# Reading a nanobody interface, mutation by mutation

The target is a response regulator receiver protein from Verrucomicrobiota, possibly a single domain of it: MTETKTNCSHPVKNSGALIYVVDDEPMLLELATVILEPQGHNIKSFRDPEVALQTYAKANPKPAVLITDYAMHTMNGMELIEQFRRIDPNQKILLVSGTVGEDIFQNAPAKPDHFLAKPYQASELIDVVASLLKQQPR

The starting binder is a nanobody (VHH): QVQLVETGGGLVQPGGSLKLSCAASGSILDLLLMGWYRQAPGKQRELVATMSITGGTRSEDSVKGRFTISRDNAKNTVYLQMNSLKPEDTAVYYCNAIHKEHLTLEYWGQGTQVTVSS

Here is the predicted structure of the unmutated complex.
Amino acid sequence: MTETKTNCSHPVKNSGALIYVVDDEPMLLELATVILEPQGHNIKSFRDPEVALQTYAKANPKPAVLITDYAMHTMNGMELIEQFRRIDPNQKILLVSGTVGEDIFQNAPAKPDHFLAKPYQASELIDVVASLLKQQPR
Amino acid sequence: QVQLVETGGGLVQPGGSLKLSCAASGSILDLLLMGWYRQAPGKQRELVATMSITGGTRSEDSVKGRFTISRDNAKNTVYLQMNSLKPEDTAVYYCNAIHKEHLTLEYWGQGTQVTVSS
Repeated sequence: MTETKTNCSHPVKNSGALIYVVDDEPMLLELATVILEPQGHNIKSFRDPEVALQTYAKANPKPAVLITDYAMHTMNGMELIEQFRRIDPNQKILLVSGTVGEDIFQNAPAKPDHFLAKPYQASELIDVVASLLKQQPR
Repeated sequence: QVQLVETGGGLVQPGGSLKLSCAASGSILDLLLMGWYRQAPGKQRELVATMSITGGTRSEDSVKGRFTISRDNAKNTVYLQMNSLKPEDTAVYYCNAIHKEHLTLEYWGQGTQVTVSS
């Protein structure tokens, strides 16, 4: 079976969105993977936000969505969002947090596109990611 | 609530084997993700291996090929088979789980000591 696509990369198998997940708790990285991979997405997980940033800077293509936790040892999620937006101002970003609310970014120079409070339901994560994937480029 | 109890730790020589058990108070079919962590003296707790409700497993590189996670649904028990043990595997090993209806990292066992000594 042959498909012709204009202006698209050629999917071979398991076509889906590339998603980065950054959280210094590895079990929560596995949780996100277990929830999102059955939806057809390709997950790349990072425990260290600086490693995530270095990888992102060199990545081609960039992930369609970046998911980051707020409370991390070396860099909080708002700092990480700012750094990603310096590399690509259009990056779609989901902030996940159990320790802070949406008020932390009222005056921030770079805001996430969505916020998800922990604990969350699997359906909530699935739906937010799907919504971000449908949005126009920033 | 889920209660988790680890057993099977002990003293073993380098190159030896141990099998850890984590018994859950409820059905492990209600657990979306189960994992084994370890914490050596003076170190941060680190993830060792995970198993999802569908049976998929992952292991950290430092134990890959030596440790195998498995389960027995009838006994509501998850296992960690540890082979080719090294002194650096000495730690308290903890079982952890995430319930499919409460996606929180709050269900931990009390831990079981593994000591690998030459």

The site is a helical stretch of the target, with hydrophobic Pro26, Met27, Leu28, Leu31 and Val34 beside acidic Glu25 and Glu30, and a neighbouring segment from Tyr120 to Ala122. All three CDR loops and part of the nanobody framework meet it. Numbering runs sequentially along each chain and follows no antibody scheme.

Every structure and binding effect described here is computed; none is measured. Each mutant is made from the best design so far and compared with it, and mutations are always in the binder.

## 1. Arg58 to Lys

Arg58, in CDR2, lies against the target's Glu30 and forms a salt bridge with it. What happens with a different positive side chain?

Result: Predicted affinity is about the same, and Arg58 stays. Lysine keeps both the contact and the salt bridge, so arginine's particular shape seems unnecessary.

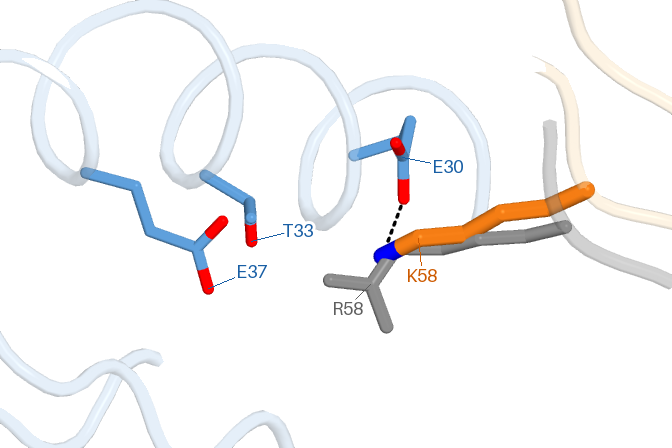
Arg58 to Lys near the target's Glu30, Thr33 and Glu37, with the old side chain gray, the new one orange and target residues blue. Each close-up shows one of several predicted models, with close polar atoms joined by dashes; the description keeps to bonds found in a majority of the models.

## 2. Leu33 to Lys

Leu33, in CDR1, rests on the target's Met27, Glu30 and Leu31. How does a positive charge fare among these mixed neighbours?

Result: The mutant is predicted to bind far worse and is dropped. The model cannot place it reliably on the target. Burying a charge against Met27 and Leu31 probably costs more than Glu30 can repay.

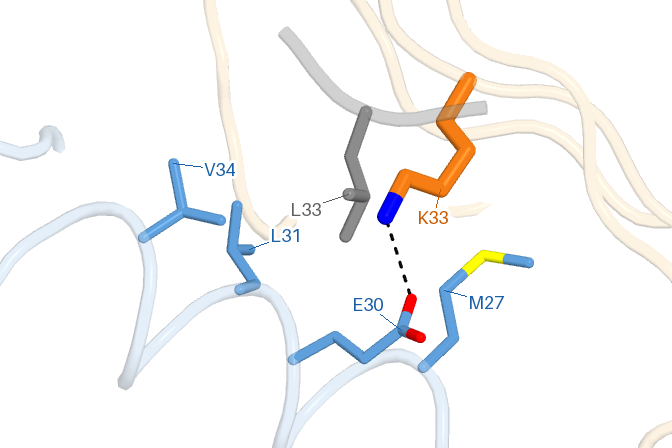
Leu33 to Lys, with the target's Met27, Glu30, Leu31 and Val34.

## 3. Ile98 to Met

Ile98, in CDR3, contacts the target's Met27 and Leu31. What does a longer, unbranched hydrophobic side chain do?

Result: Predicted binding is essentially unchanged, so Ile98 remains. Methionine keeps both partners and reaches the target's Leu28. Nearby, binder Leu103 gains a backbone hydrogen bond with the target's Tyr120 and Thr104 gains contacts, while Leu32 and Leu105 lose some. The gains and losses may cancel.

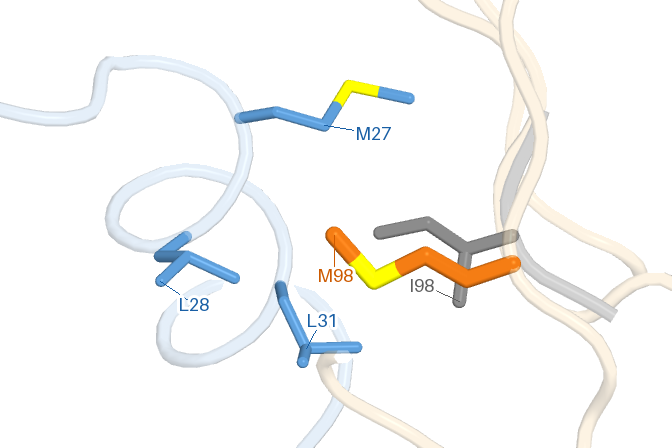
Ile98 to Met, with the target's Met27, Leu28 and Leu31.

## 4. Glu106 to Gln

Glu106, in CDR3, has no lasting contact with the target. Does its charge matter?

Result: The modelled interface improves, and this mutant becomes the best design so far. Gln106 settles against the target's Met27. Binder Thr104 now meets the target's Lys118 and Tyr120, while Leu105 lets go of Glu25 and Met27. Removing a negative charge plausibly eases the approach to a surface bearing Glu25.

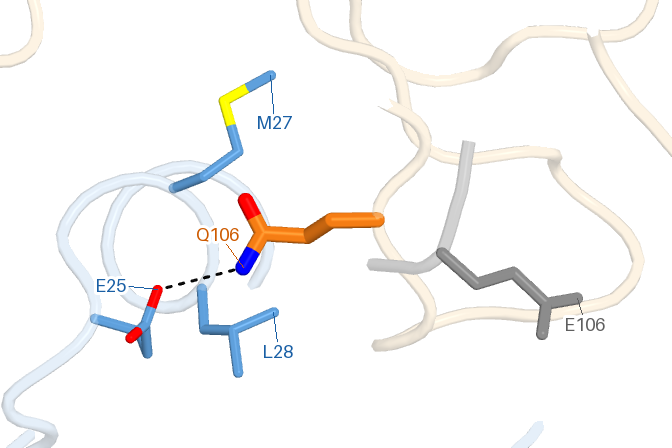
Glu106 to Gln, with the target's Glu25, Met27 and Leu28.

## 5. Ile98 to Pro and Thr104 to Trp

In CDR3, Ile98 touches the target's Met27 and Leu31, and Thr104 its Lys118 and Tyr120. What follows from proline at the first position and a large aromatic at the second?

Result: Predicted affinity is much lower, and neither mutation is kept. Pro98 retains the old partners and Trp104 adds the target's Leu28 and Leu31, though Gln106 loses Met27. Touching more residues need not mean fitting better. Proline may strain the loop or tryptophan may crowd it; this mutant cannot tell us which.

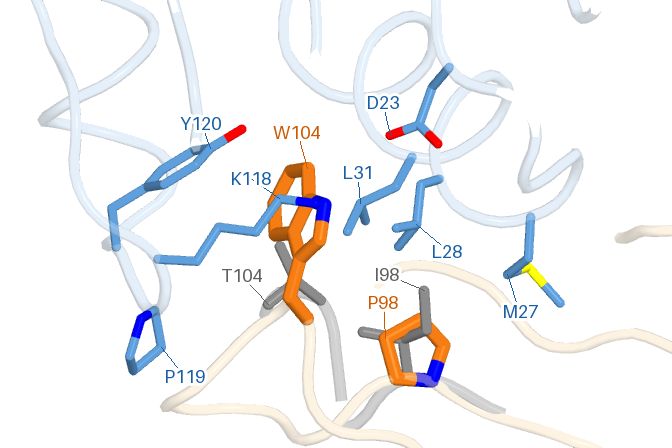
Thr104 to Trp and Ile98 to Pro, with target residues including Met27, Leu28, Leu31, Lys118 and Tyr120.

## 6. Asn96 to Tyr

Asn96, at the base of CDR3, only grazes the target's Met27. What does an aromatic ring do here?

Result: The mutation is predicted to impair binding severely and is discarded. No dependable binding arrangement emerges. Tyrosine may take up space that Met27 needs.

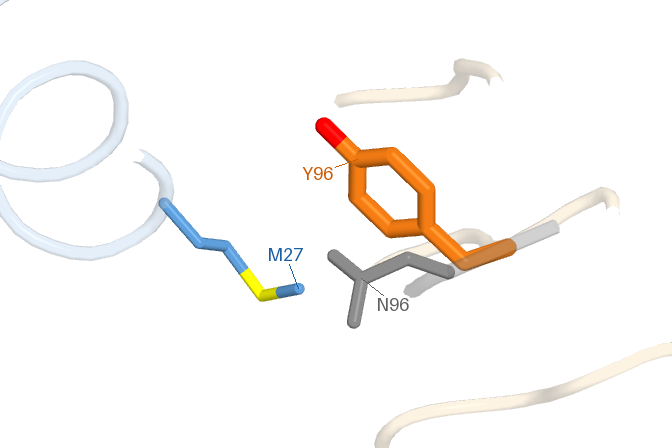
Asn96 to Tyr beside the target's Met27.

## 7. Gly35 to Ser and Arg58 to Lys

Gly35, in CDR1, brushes the target's Met27, while Arg58 now forms salt bridges with the target's Glu30 and Glu37. How do a small polar side chain and a lysine perform together?

Result: The mutant is predicted to bind worse and is set aside. Ser35 makes firmer contact with Met27, Gln106 loses it, and Lys58 bridges only to Glu30. A salt bridge also appears between binder Glu60 and the target's Arg47. Lys58 alone made little difference earlier, so suspicion falls on serine, although it is not tested separately.

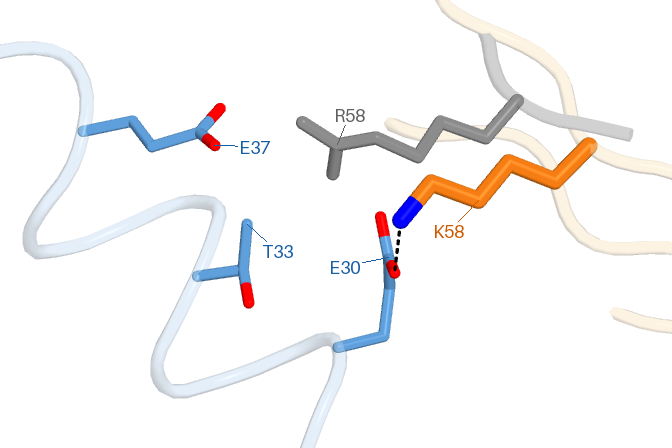
Arg58 to Lys, with the target's Glu30, Thr33 and Glu37.

## 8. Arg58 to Thr

Arg58 still pairs with the target's Glu30 and Glu37. What if its replacement is short and uncharged?

Result: Predicted affinity hardly moves, and Arg58 is retained. Thr58 only skims Glu30 and forms no salt bridge, while binder Tyr37 gains contact with the target's Pro26. The bridges seem to contribute little overall, perhaps because water competes for these charges.

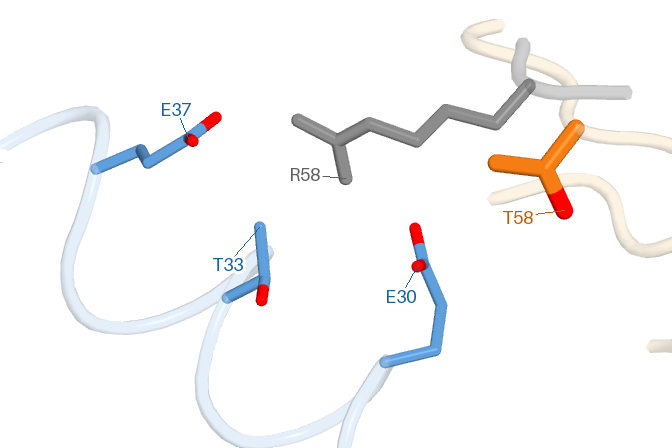
Arg58 to Thr, with the target's Glu30, Thr33 and Glu37.

## 9. Met34 to Thr and His102 to Arg

Met34, in CDR1, has only glancing contact with the target's Met27, and His102, in CDR3, has no steady partner. What comes of changing both?

Result: The pair is predicted to improve binding, and both mutations enter the best design so far. Thr34 remains marginal to Met27, Arg102 brushes the target's Pro119, and binder Tyr37 gains Pro26. These small shifts do not clearly explain the gain, and neither mutation can be credited alone.

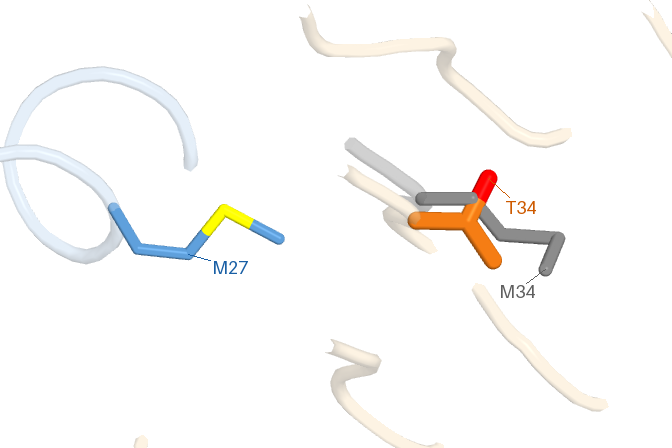
Met34 to Thr beside the target's Met27.

## 10. Leu33 to Glu

Leu33 still sits against the target's Met27, Glu30 and Leu31. How does a negative charge behave here?

Result: Predicted affinity is far lower, so Leu33 stays. The model finds no convincing placement. With both charges faring badly, loss of hydrophobic packing is the likely common cause, and repulsion from Glu30 may add to it here.

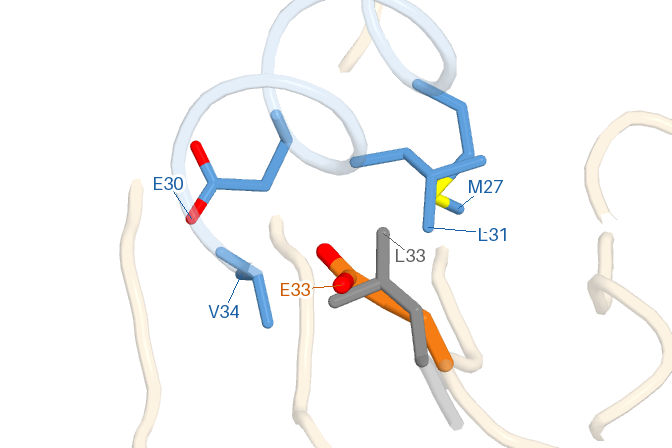
Leu33 to Glu, with the target's Met27, Glu30, Leu31 and Val34.

## 11. Thr104 to Gly

Thr104 now contacts the target's Leu28, Lys118 and Tyr120. What happens when its side chain is removed?

Result: The mutant is predicted to bind better and becomes the best design so far. Gly104 touches those residues and the target's Leu31 only lightly, but its neighbours rearrange. Leu103 gains a backbone hydrogen bond with the target's Tyr120, Leu105 meets Pro119, and Gln106 moves from Met27 to Leu28. Glycine's small size and flexibility probably let the loop seat more closely.

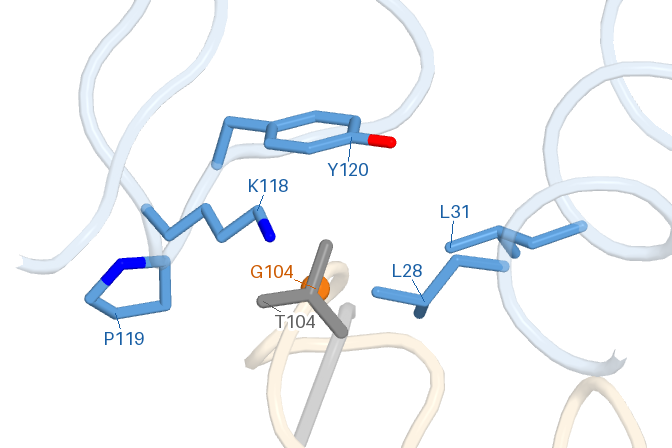
Thr104 to Gly, with the target's Leu28, Leu31, Lys118, Pro119 and Tyr120.

## 12. Leu33 to Lys and Arg58 to Lys

Leu33 touches the target's Met27, Glu30 and Leu31, and Arg58 bridges to that same Glu30. How does lysine at both positions fare in the current design?

Result: The modelled interface deteriorates sharply, and both mutations are dropped. This time Lys33 is placed, keeping leucine's partners and forming a salt bridge with Glu30. Lys58 loses steady contact, and binder Glu101 loses a backbone hydrogen bond to the target's Gln121. Given the earlier single mutants, Lys33 is the likelier cause: even a salt bridge seems a poor substitute for leucine.

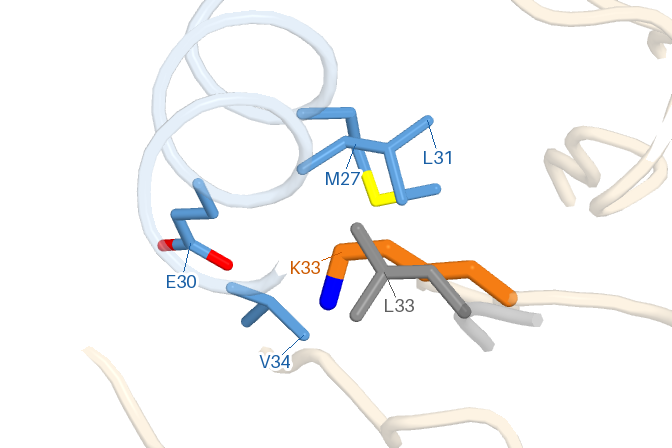
Leu33 to Lys, with the target's Met27, Glu30, Leu31 and Val34.

## 13. Ser52 to Leu and Gly104 to Val

Ser52, in CDR2, contacts the target's Val34, and Gly104 skims its Leu28, Leu31, Lys118 and Tyr120. What do hydrophobic side chains do at these positions?

Result: The mutant is predicted to bind much worse and is not kept. Leu52 still meets Val34, and Val104 presses against Leu28, Lys118 and Tyr120. However, the backbone hydrogen bonds from binder Glu101 and Leu103 vanish, as does Leu105's contact with the target's Pro119. Valine, branched like threonine, may push the loop away, though Leu52 could share the blame.

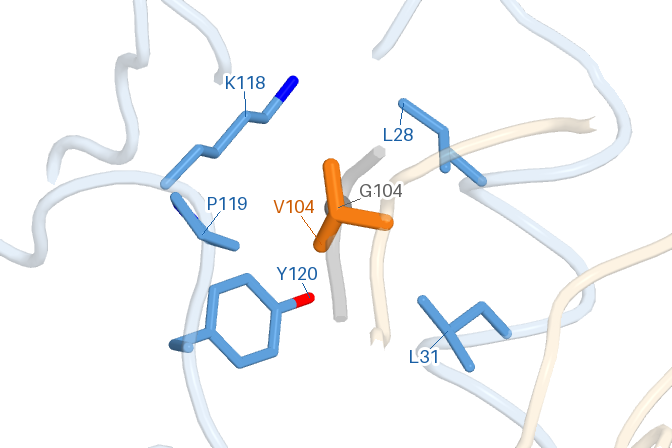
Gly104 to Val, with the target's Leu28, Leu31, Lys118, Pro119 and Tyr120.

## 14. Leu32 to Lys and Leu103 to Val

Leu32, in CDR1, now touches the target's Ile35. Leu103, in CDR3, nestles among the target's Leu31, Ile35, Tyr120 and Ala122. What follows from charging one and shortening the other?

Result: The pair is predicted to impair binding greatly, and both leucines stay. Lys32 shifts to the target's Leu31 and Val34. Val103 keeps its partners and backbone hydrogen bond, but Glu101 loses its bond to Gln121. A charge on a hydrophobic surface, looser packing by valine, or both could be responsible.

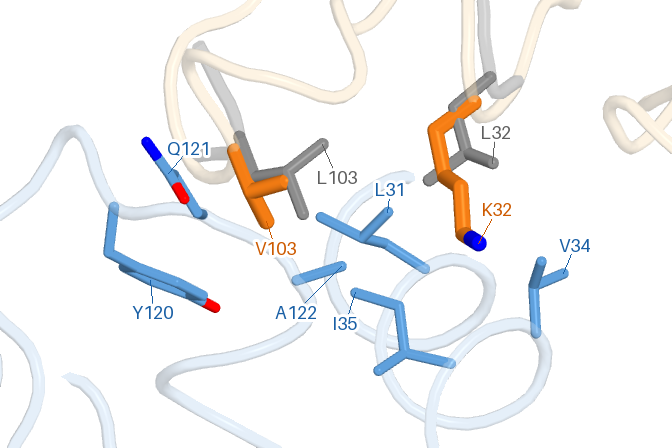
Leu103 to Val and Leu32 to Lys, with the target's Leu31, Val34, Ile35, Tyr120, Gln121 and Ala122.

## 15. Gly35 to Asn

Binder Gly35 lies in light contact with the target's Met27. What does asparagine do there?

Result: Predicted affinity is much lower, so Gly35 remains. Asn35 itself scarcely meets Met27, but the framework's grip loosens. Binder Tyr37 loses its hydrogen bond to the Met27 backbone, and both Tyr37 and Leu47 lose the target's Pro26. As may happen with serine, the added side chain seems to disturb a close fit.

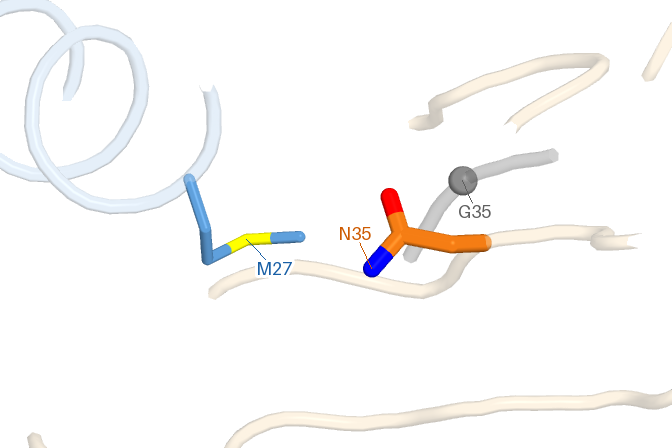
Gly35 to Asn beside the target's Met27.

## 16. Gly35 to Tyr and Leu103 to Glu

Gly35 borders the target's Met27, and Leu103 contacts its Leu31, Ile35, Tyr120 and Ala122. How does a ring at one position combine with an acid at the other?

Result: The mutant is predicted to bind far worse and is discarded. The model settles on no trustworthy complex. Either mutation might suffice, since tyrosine could crowd Met27 and glutamate brings charge into a hydrophobic pocket.

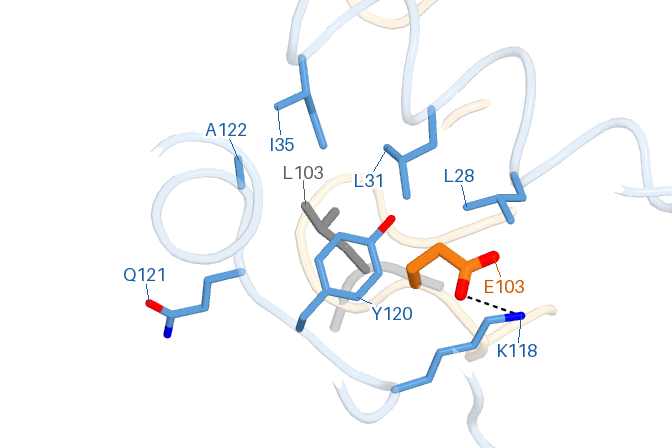
Leu103 to Glu, with target residues including Leu31, Ile35, Tyr120 and Ala122.

## 17. Leu103 to Trp

Leu103 sits among the target's Leu31, Ile35, Tyr120 and Ala122, its backbone bonded to Tyr120. What does a larger hydrophobic side chain do?

Result: The modelled interface deteriorates greatly, and Leu103 stays. Trp103 keeps the backbone bond but loses Ala122, while binder Glu101 loses Gln121 and Leu105 loses Pro119. Together with the valine and glutamate mutants, this suggests a pocket suited to leucine's size, shape and lack of charge.

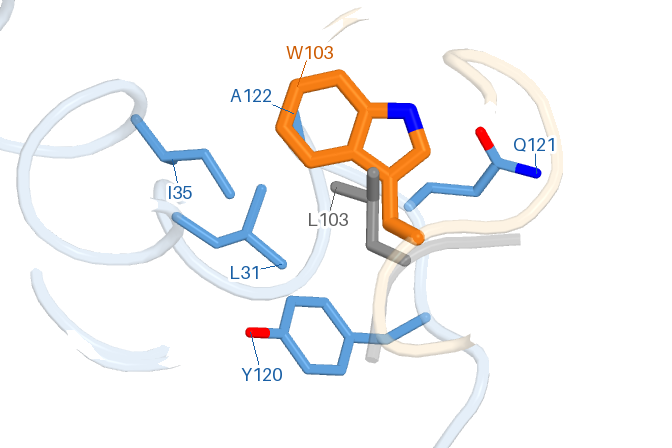
Leu103 to Trp, with the target's Leu31, Ile35, Tyr120, Gln121 and Ala122.

## What this target wants from a binder

The best design overall is mutant 11, carrying Met34 to Thr, His102 to Arg, Thr104 to Gly and Glu106 to Gln. It is predicted to bind far better than the start, with a confidently modelled interface.

Its sequence is: QVQLVETGGGLVQPGGSLKLSCAASGSILDLLLTGWYRQAPGKQRELVATMSITGGTRSEDSVKGRFTISRDNAKNTVYLQMNSLKPEDTAVYYCNAIHKERLGLQYWGQGTQVTVSS

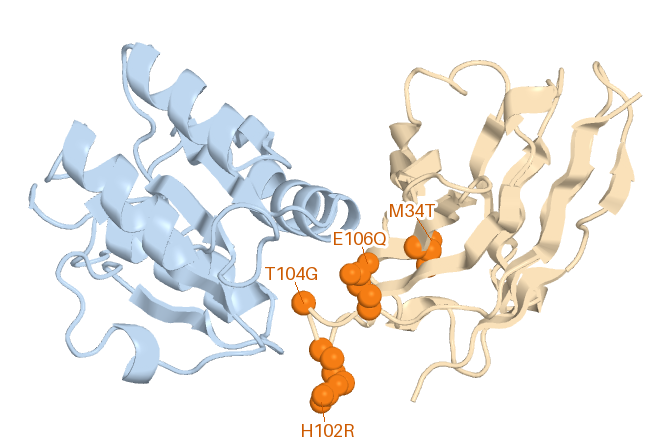
The final complex, with the target pale blue, the binder pale orange and the side chains that differ from the start as orange spheres.

The predictions favor hydrophobic cover for the target's Met27, Leu31 and Ile35: leucine at binder positions 33 and 103, probably also at 32, and isoleucine or methionine at 98. Framework Tyr37 and Leu47, never mutated here, hold the target's Pro26, with Tyr37 also hydrogen bonding to Glu25 and the Met27 backbone.

They also favor room for a close approach. Glycine does best at binder positions 35 and 104, and the resulting CDR3 forms backbone hydrogen bonds with the target's Tyr120 and Gln121. Neutral glutamine is preferred to glutamate at 106, and Thr34 and Arg102 are supported as a pair. Position 58 is tolerant, accepting lysine or threonine despite arginine's salt bridges.

The predictions argue against charge at binder position 33, bulky rings at 96 or 103, and added side chains at 35 or 104. On this surface, an extra contact or salt bridge appears to matter less than keeping the hydrophobic fit and backbone pairing intact.